# Mutating a minibinder against bacterial methionine–tRNA ligase

The surface of bacterial methionine–tRNA ligase covered by this binder consisted of a short, alanine-rich helix and several loops, one of them rich in lysine. The starting design was a helical minibinder of 86 residues.

Target sequence: MSNDLPKQAETRSAAETLSPSVDSSEIVNAGTPAIQAAAQQADEQIDIELFGRVKLRVGQIESAEKIEKSKKLLKLQVNLGPTYGKRQILAGISQFYQPEELVGRKIVVVANLKPAKLMGEESQGMLLAASNQDLSVLNLVDPGQDLEVGSEVR

Starting binder sequence: SIEERVDRLEAFIDRWADEDEEEAADRFFRRLRRLLAAGASLEELERAVREFLQRLYRMGMPYGMIRVFADQFARLLREVRRRRAQ

Modelled complex:
């Protein structure tokens, strides 16, 4: 029996610009600009120094499992290499990927996010994915398989 | 219509909402419909949407999904603005 994979749709890069996963007061500040920018149809430009504060790494998924009672979350154990170590990452991709197809896959992770809790589980980073506006297509950003775990993405 | 767009957006969010998130969404969409019927300003609508999305994030809705929902609400609010300008 083959897994139903969400493939073939062209999706634009959705590289995340800033990390808003912090306590509730910082979430309030981070959420406001995104809504206003979309309503005004223009995104603010940023300096290269701001982008440089976001630390992106090649990670490798070591295990994945569904979270019961969640329509959307997978719990991933991800190796980020010697600097950042192994991480638990919760990702909203369960309707697009089955756990067994993810093991061994290399992904791109925002490695310097403050931890967050989702459904009582800690998430210690955020993987990058691209999706369309109605979430009918989602693709993990793929760094390729021939880079060492922990390689810098820049 | 605005009502149809609100109905579709509620259904869209409900596809992804777990039990507690669905309850929060039900309360928010009742509030949103009241605000729209009362002619609330775009600023008040935006604030209500922001508060809802922040609540969903604290409840465990992934950030990427919050961004998608924010885009959908922005589309709704642009249409509200357009119709009010007629």
């Amino acid at each position: 029996m083959s897994n139903d994979l969400p493939k073939q749709a062209e999706t634009r890069s959705a590289a995340e610009t800033l990390s808003p996963s912090v306590d509730s007061s910082e979430i309030v500040n981070a959420g406001t600009p995104a809504i206003q920018a979309a309503a005004q149809q223009a995104d603010e430009q940023i300096d290269i120094e701001l982008f440089g504060r976001v630390k992106l790494r090649v990670g490798q998924i070591e295990s994945a499992e569904k979270i019961e009672k969640s329509k959307k979350l997978l719990k991933l154990q991800v190796n980020l290499g010697p600097t950042y170590g192994k991480r638990q990452i919760l990702a909203g991709i369960s309707q697009f990927y089955q756990p067994e197809e993810l093991v061994g896959r290399k992904i791109v992770v925002v490695a310097n996010l403050k931890p967050a809790k989702l459904m009582g589980e800690e998430s210690q980073g955020m993987l990058l994915a691209a999706s369309n506006q109605d979430l009918s297509v989602l693709n993990l950003v793929d760094p390729g398989q021939d880079l060492e775990v922990g390689s810098e993405v820049r | 219509s605005i009502e149809e767009r609100v109905d579709r957006l509620e259904a869209f969010i409900d596809r992804w909402a777990d039990e507690d998130e669905e309850e929060a969404a039900d309360r928010f969409f009742r509030r949103l419909r009241r605000l729209l019927a009362a002619g609330a300003s775009l600023e008040e609508l935006e604030r209500a949407v922001r508060e809802f999305l922040q609540r969903l994030y604290r409840m465990g809705m992934p950030y990427g999904m919050i961004r998608v929902f924010a885009d959908q609400f922005a589309r709704l609010l642009r249409e509200v603005r357009r119709r009010r300008a007629q």

Binder helix 1 and the following loop lay against target S70–K72, Q95, F96, D134 and L135. Helix 3 faced the region around target I35, and helix 4 reached from target A34 and A38 to Q133.

All structures were predicted, and the effect of each mutation was judged from the modelled interface rather than measured. Each variant was built on, and compared with, the best design so far, called the template. Mutations always refer to the binder.

## Q54→W

Q54→W was expected to reduce affinity. In helix 3, the glutamine had rested against target V28 and hydrogen-bonded to its backbone. Tryptophan lost that bond and only grazed target L5 and T32, while the binder moved and its Y63 left target M126. The bulky ring appeared to be a poor substitute for an amide able to pair with the main chain.

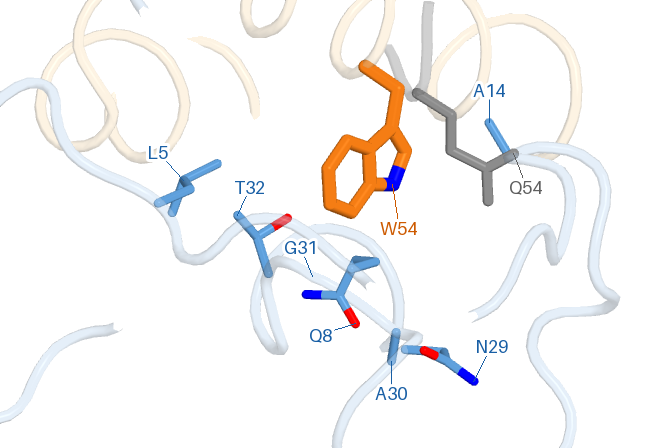
Q54→W near target L5 and N29–T32, with the old side chain gray, the new one orange and target residues blue. In every panel, a dashed line is a polar contact in that particular model; the description keeps to bonds found in a majority of the models.

## A17→M + D18→Q

With A17→M + D18→Q, the binder was far less likely to bind, by the model. Both residues lay in the loop after helix 1 and had hydrogen-bonded to target K71. D18 had also bonded to target S70 and formed a salt bridge with K72. These interactions vanished and the binder docked differently. Losing a negative charge beside the lysines was a plausible cause, although the methionine may have contributed.

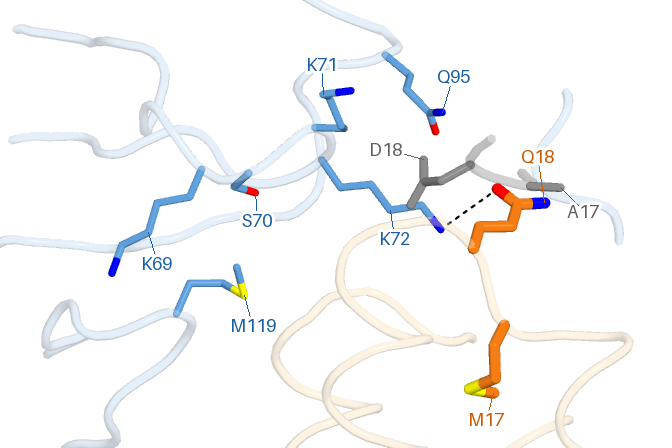
A17→M + D18→Q near target K69–K72, Q95 and M119.

## E46→Q + R50→K + Y63→R + A74→P

E46→Q + R50→K + Y63→R + A74→P was expected to reduce affinity sharply. The model could not place this variant reliably, so its contacts were unknown. Previously, binder R50 had touched target I35, Y63 had touched E16 and M126, and A74 had touched A38. Proline lacks the backbone NH that a helix needs and may have distorted helix 4, but no single mutation could be blamed.

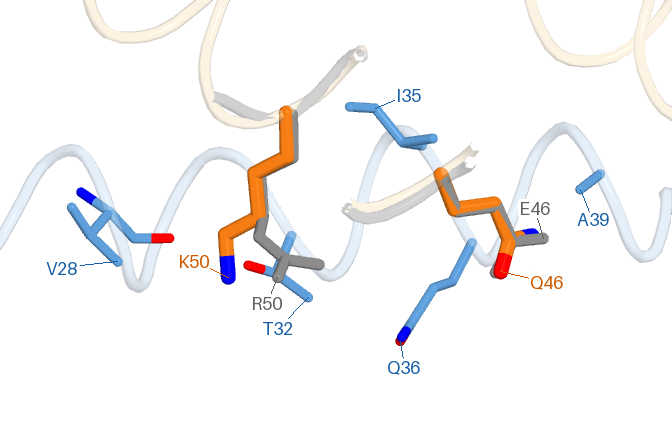
E46→Q and R50→K near target T32, I35, Q36 and A39, with the variant laid onto the template's pose.

## W16→F

W16→F left predicted affinity about the same. The smaller ring in helix 1 still lay against target Q95 and L135, but lost F96 and the backbone hydrogen bond to K72. As the binder adjusted, its R15 gained hydrogen bonds to target Q95 and L135, perhaps offsetting the losses.

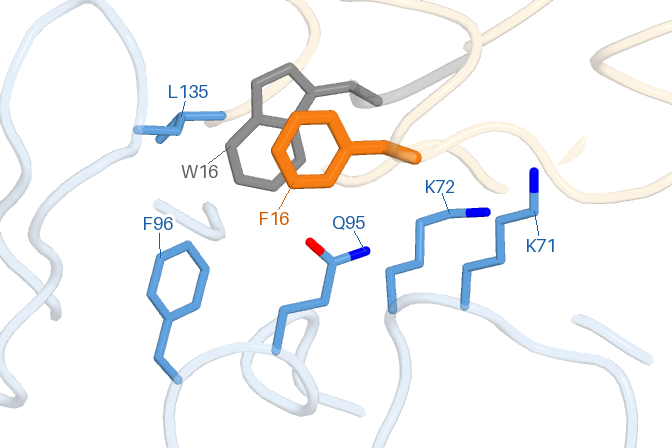
W16→F among target K71, K72, Q95, F96 and L135.

## E51→R

The E51→R variant was about as likely to bind as the template, by the model. Neither side chain made lasting contact with the target from this helix 3 position, which probably explained why a charge reversal was tolerated.

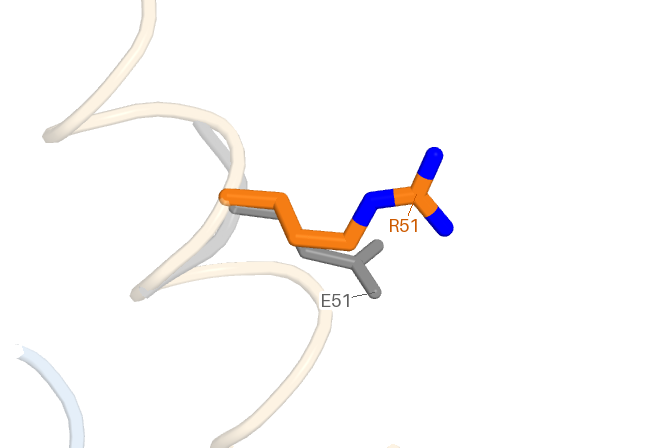
E51→R, with no target residue close enough to be drawn.

## A74→V

No appreciable change in affinity was expected from A74→V. Alanine in helix 4 had touched target A38, whereas valine had no steady partner after the binder repositioned. That small contact seemed dispensable.

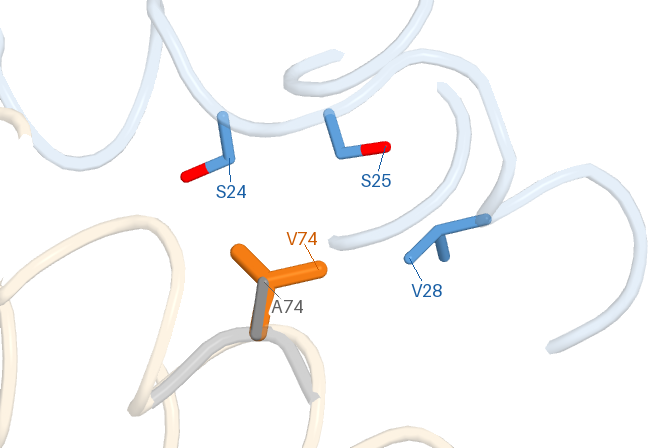
A74→V near target S24, S25 and V28, with the template laid onto the variant's pose.

## D14→L + W16→F + M65→L + A74→H

D14→L + W16→F + M65→L + A74→H was expected to enhance affinity, and this variant became the template. Binder F16 kept the backbone bond to target K72 and nestled among K72, Q95, F96 and L135, while neighbouring R15 gained hydrogen bonds to Q95.

The other positions lost contacts: L14 gave up the backbone bond to target K71, L65 retained K72 but not G92, and H74 only brushed A39. Better seating of helix 1 may have produced the gain, but W16→F alone had been neutral, so the credit belonged to the combination.

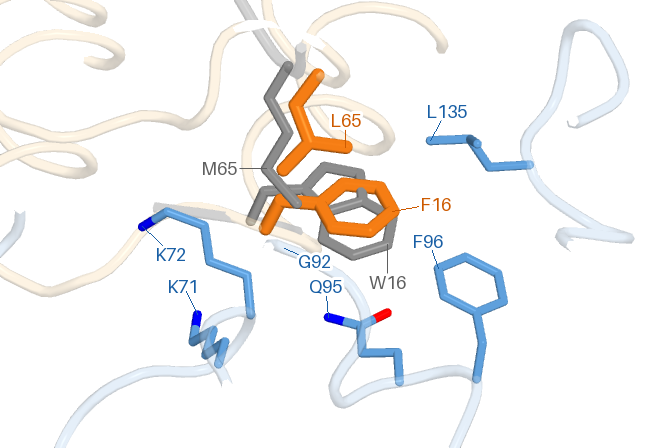
W16→F and M65→L beside target K71, K72, G92, Q95, F96 and L135.

## F12→W

F12→W made the binder much less likely to bind, by the model. Like phenylalanine, tryptophan lay against target D134 and L135, and it even added a hydrogen bond to the D134 backbone. These contacts did not explain the decline. The binder did move, suggesting that the larger ring hindered the seating of helix 1.

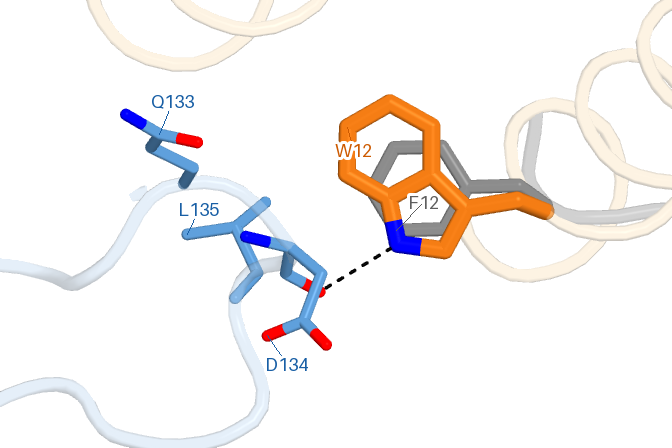
F12→W beside target Q133, D134 and L135.

## D18→E

A reduction in affinity was expected from D18→E. Glutamate preserved the bonds to target S70, K71 and K72 and also reached M119. However, the binder shifted and its P62 lost target G92. With the charge unchanged, the extra methylene group may have displaced the binder, so side-chain length seemed to matter here.

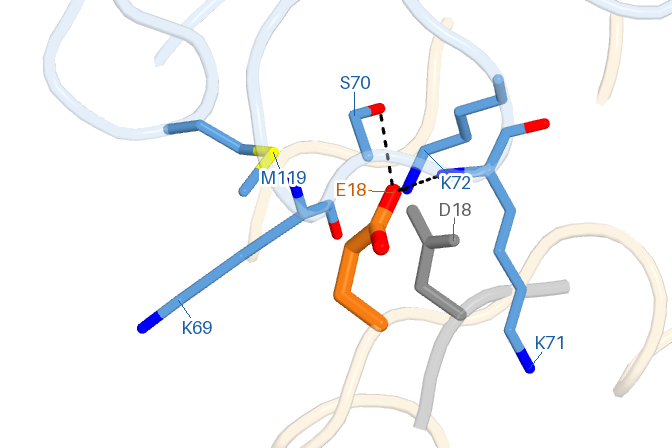
D18→E beside target K69–K72 and M119.

## F12→L

F12→L was expected to enhance affinity and was carried into the template. Leucine kept the hydrophobic contact with target L135 while drawing away from D134. Binder R15 gained a hydrogen bond to the D134 backbone, although D18 lost its bond to target S70. The predicted order of leucine, then phenylalanine, then tryptophan suggested limited room at this position.

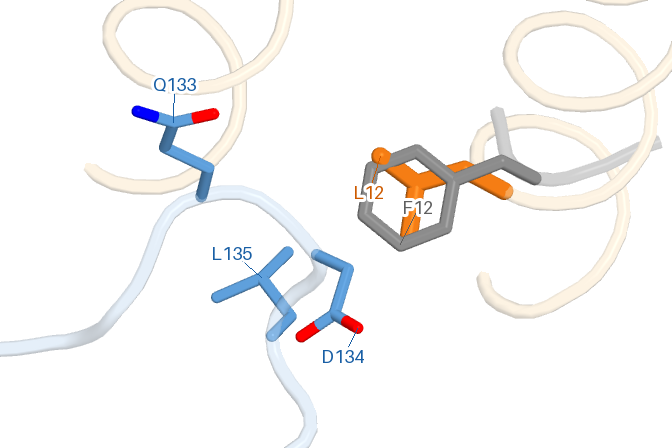
F12→L beside target Q133, D134 and L135.

## R50→V + R58→D

R50→V + R58→D yielded a new template that was more likely to bind, by the model. Neither helix 3 arginine had held a steady contact in the preceding template. V50 now touched target A30, while D58 remained unengaged. Binder Q54 settled against target T32 and bonded to its backbone, and R15 lost its bond to target D134. A closer fit of helix 3 or the lower positive charge could have helped, but the two mutations were not tested separately.

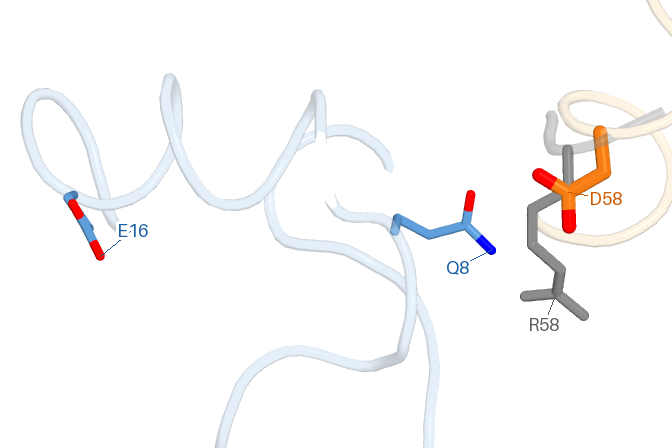
R58→D with target Q8 and E16.

## L65→F

Predicted affinity was essentially unchanged by L65→F, and leucine was retained. The ring in helix 4 added target G92 to the existing contacts with K72 and L135, and binder D18 regained its bond to target S70. Farther along the helix, binder Q72 and R75 no longer rested against target Q133, so gains and losses may have cancelled.

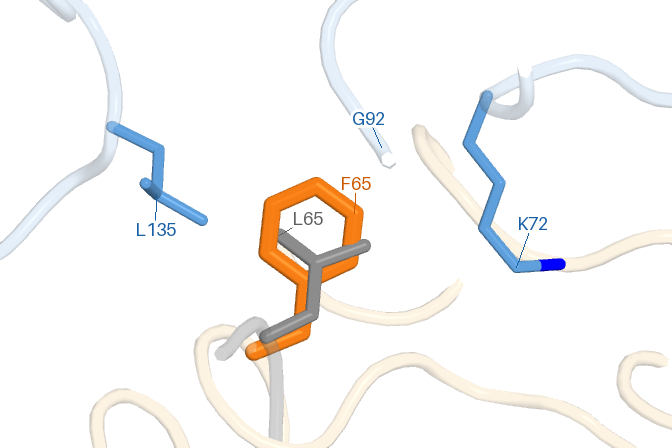
L65→F among target K72, G92 and L135.

## V50→R + D71→R

By the model, V50→R + D71→R made binding neither more nor less likely. The restored R50 touched target A39 instead of A30, and binder R71 lost the aspartate's faint contacts with target Q41 and Q133. Elsewhere, binder L53 met target I35 and R75 bonded to target Q133. The template was kept, but valine at position 50 did not appear essential.

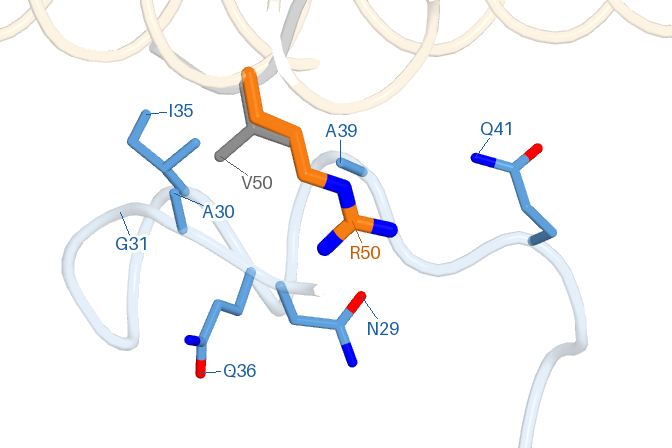
V50→R near target N29–G31, I35, Q36 and A39.

## R15→M

R15→M was expected to reduce affinity. Methionine kept the main-chain bond to target Q95 but lost the arginine's side-chain bonds to Q95 and the L135 backbone. Binder F16 also lost its backbone bond to target K72. Arginine's long reach and hydrogen-bond donors apparently tied helix 1 to separate target loops, which a nonpolar side chain could not do.

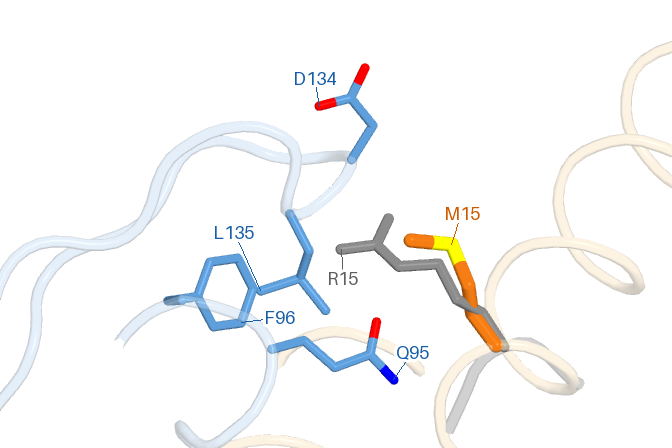
R15→M near target Q95, F96, D134 and L135.

## R27→A + R75→Q

R27→A + R75→Q had little effect on expected affinity and was not adopted. Position 27, in helix 2, had no stable target contact before or after. In helix 4, Q75 only skimmed target Q133, where arginine had rested, suggesting that this contact contributed little.

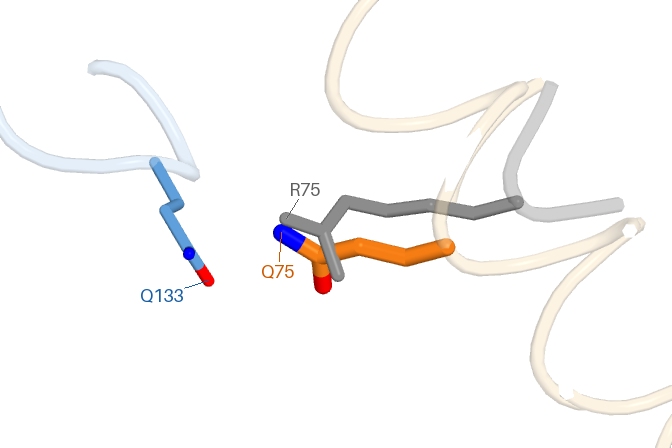
R75→Q beside target Q133.

## R15→Q + Q54→R + L65→M + H74→R

The variant carrying R15→Q + Q54→R + L65→M + H74→R was less likely to bind, by the model. Binder Q15 still bonded to target Q95 but no longer to L135, and F16 again lost its bond to target K72. R54 gave up the glutamine's hydrogen bonds to target T32, M65 traded target L135 for G92, and Y63 left target A34.

New bonds from binder R74 to the target backbone at A38 and Q40, and restored bonds to S70 and K71, did not compensate. The result agreed with the earlier single mutations at positions 15 and 54, without isolating either.

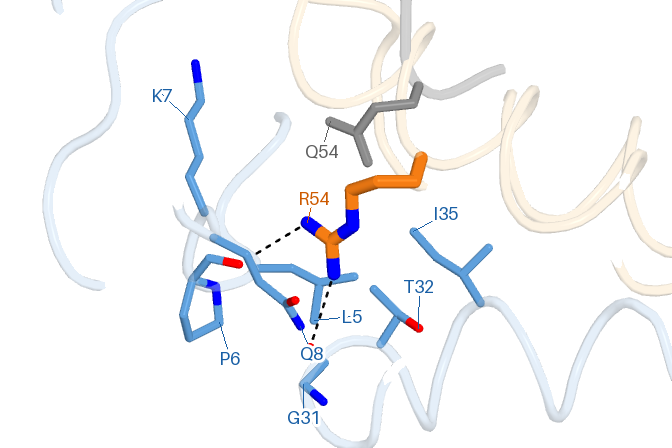
Q54→R near target L5–Q8, G31, T32 and I35.

## Y57→F + A70→R

Lower affinity was expected for Y57→F + A70→R. In helix 3, F57 kept target I35 and added L5, K7 and T32. In helix 4, R70 lost the alanine's contact with target A38. The binder moved, breaking the bonds from its Q54 and Y63 to the target backbone at T32 and A34. Arginine may have been too large to sit against the target helix, although the rearrangement around F57 could also have been responsible.

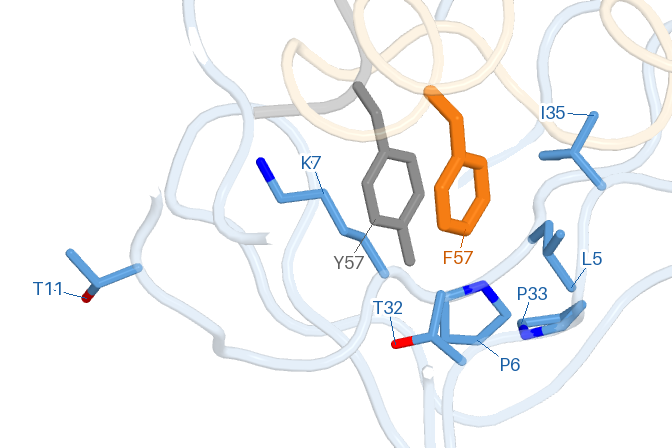
Y57→F near target L5–K7, T32, P33 and I35.

## P62→A + I66→M

P62→A + I66→M made binding less likely, by the model. Proline, in the loop before helix 4, had fitted against target K72, L73 and G92, which alanine scarcely reached. M66 lost isoleucine's light contacts with target I35 and A38, and binder Y63 and H74 parted from target A34 and Q41. Proline probably supplied both contact surface and rigidity, though its effect could not be separated from that of I66→M.

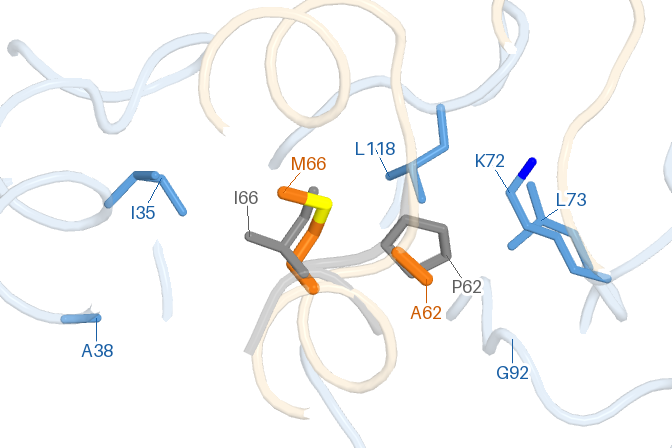
P62→A + I66→M near target I35, A38, K72, L73 and G92.

## The resulting design

The best design was the template established by R50→V + R58→D. Altogether it carried F12→L + D14→L + W16→F + R50→V + R58→D + M65→L + A74→H. By the model, it was far more likely to bind than the starting design, and its interface was predicted with confidence.

Final binder sequence: SIEERVDRLEALILRFADEDEEEAADRFFRRLRRLLAAGASLEELERAVVEFLQRLYDMGMPYGLIRVFADQFHRLLREVRRRRAQ

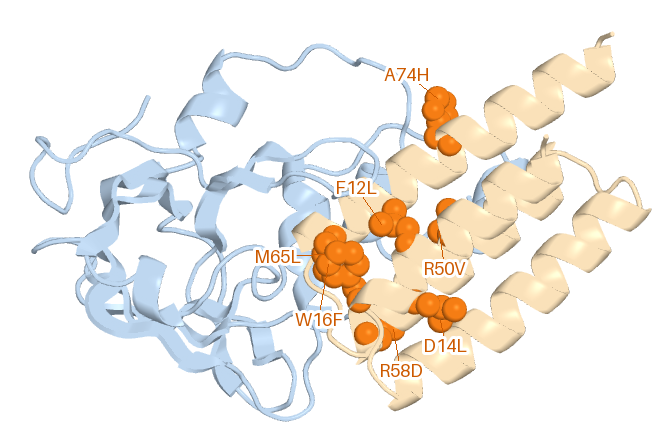
The final complex, with the target pale blue, the binder pale orange and side chains that differ from the start shown as orange spheres.

## What the predictions favored

At the target's S70–K72 loop, the predictions favored a short acidic side chain at binder position 18, with binder E21 and E22 providing further salt bridges to the lysines. Around target Q95, F96 and L135, they favored a compact hydrophobic residue at binder position 12, an aromatic ring at 16 and arginine at 15 to hydrogen-bond across the loops.

Near target T32–A38, the preferred design used glutamine at binder position 54 to bond to the backbone. It also kept Y57, Y63 and a small A70 there, with P62 against target K72, L73 and G92, although these residues were changed only in combinations. Position 65 accepted leucine or phenylalanine, and positions 27, 50, 51, 71 and 75 appeared permissive.

The predictions disfavored tryptophan at 12 or 54, a longer side chain at 18 and the loss of arginine at 15. Proline within helix 4 also remained suspect. Extra contacts at a mutated residue did not ensure higher predicted affinity, and often came at the cost of interactions elsewhere.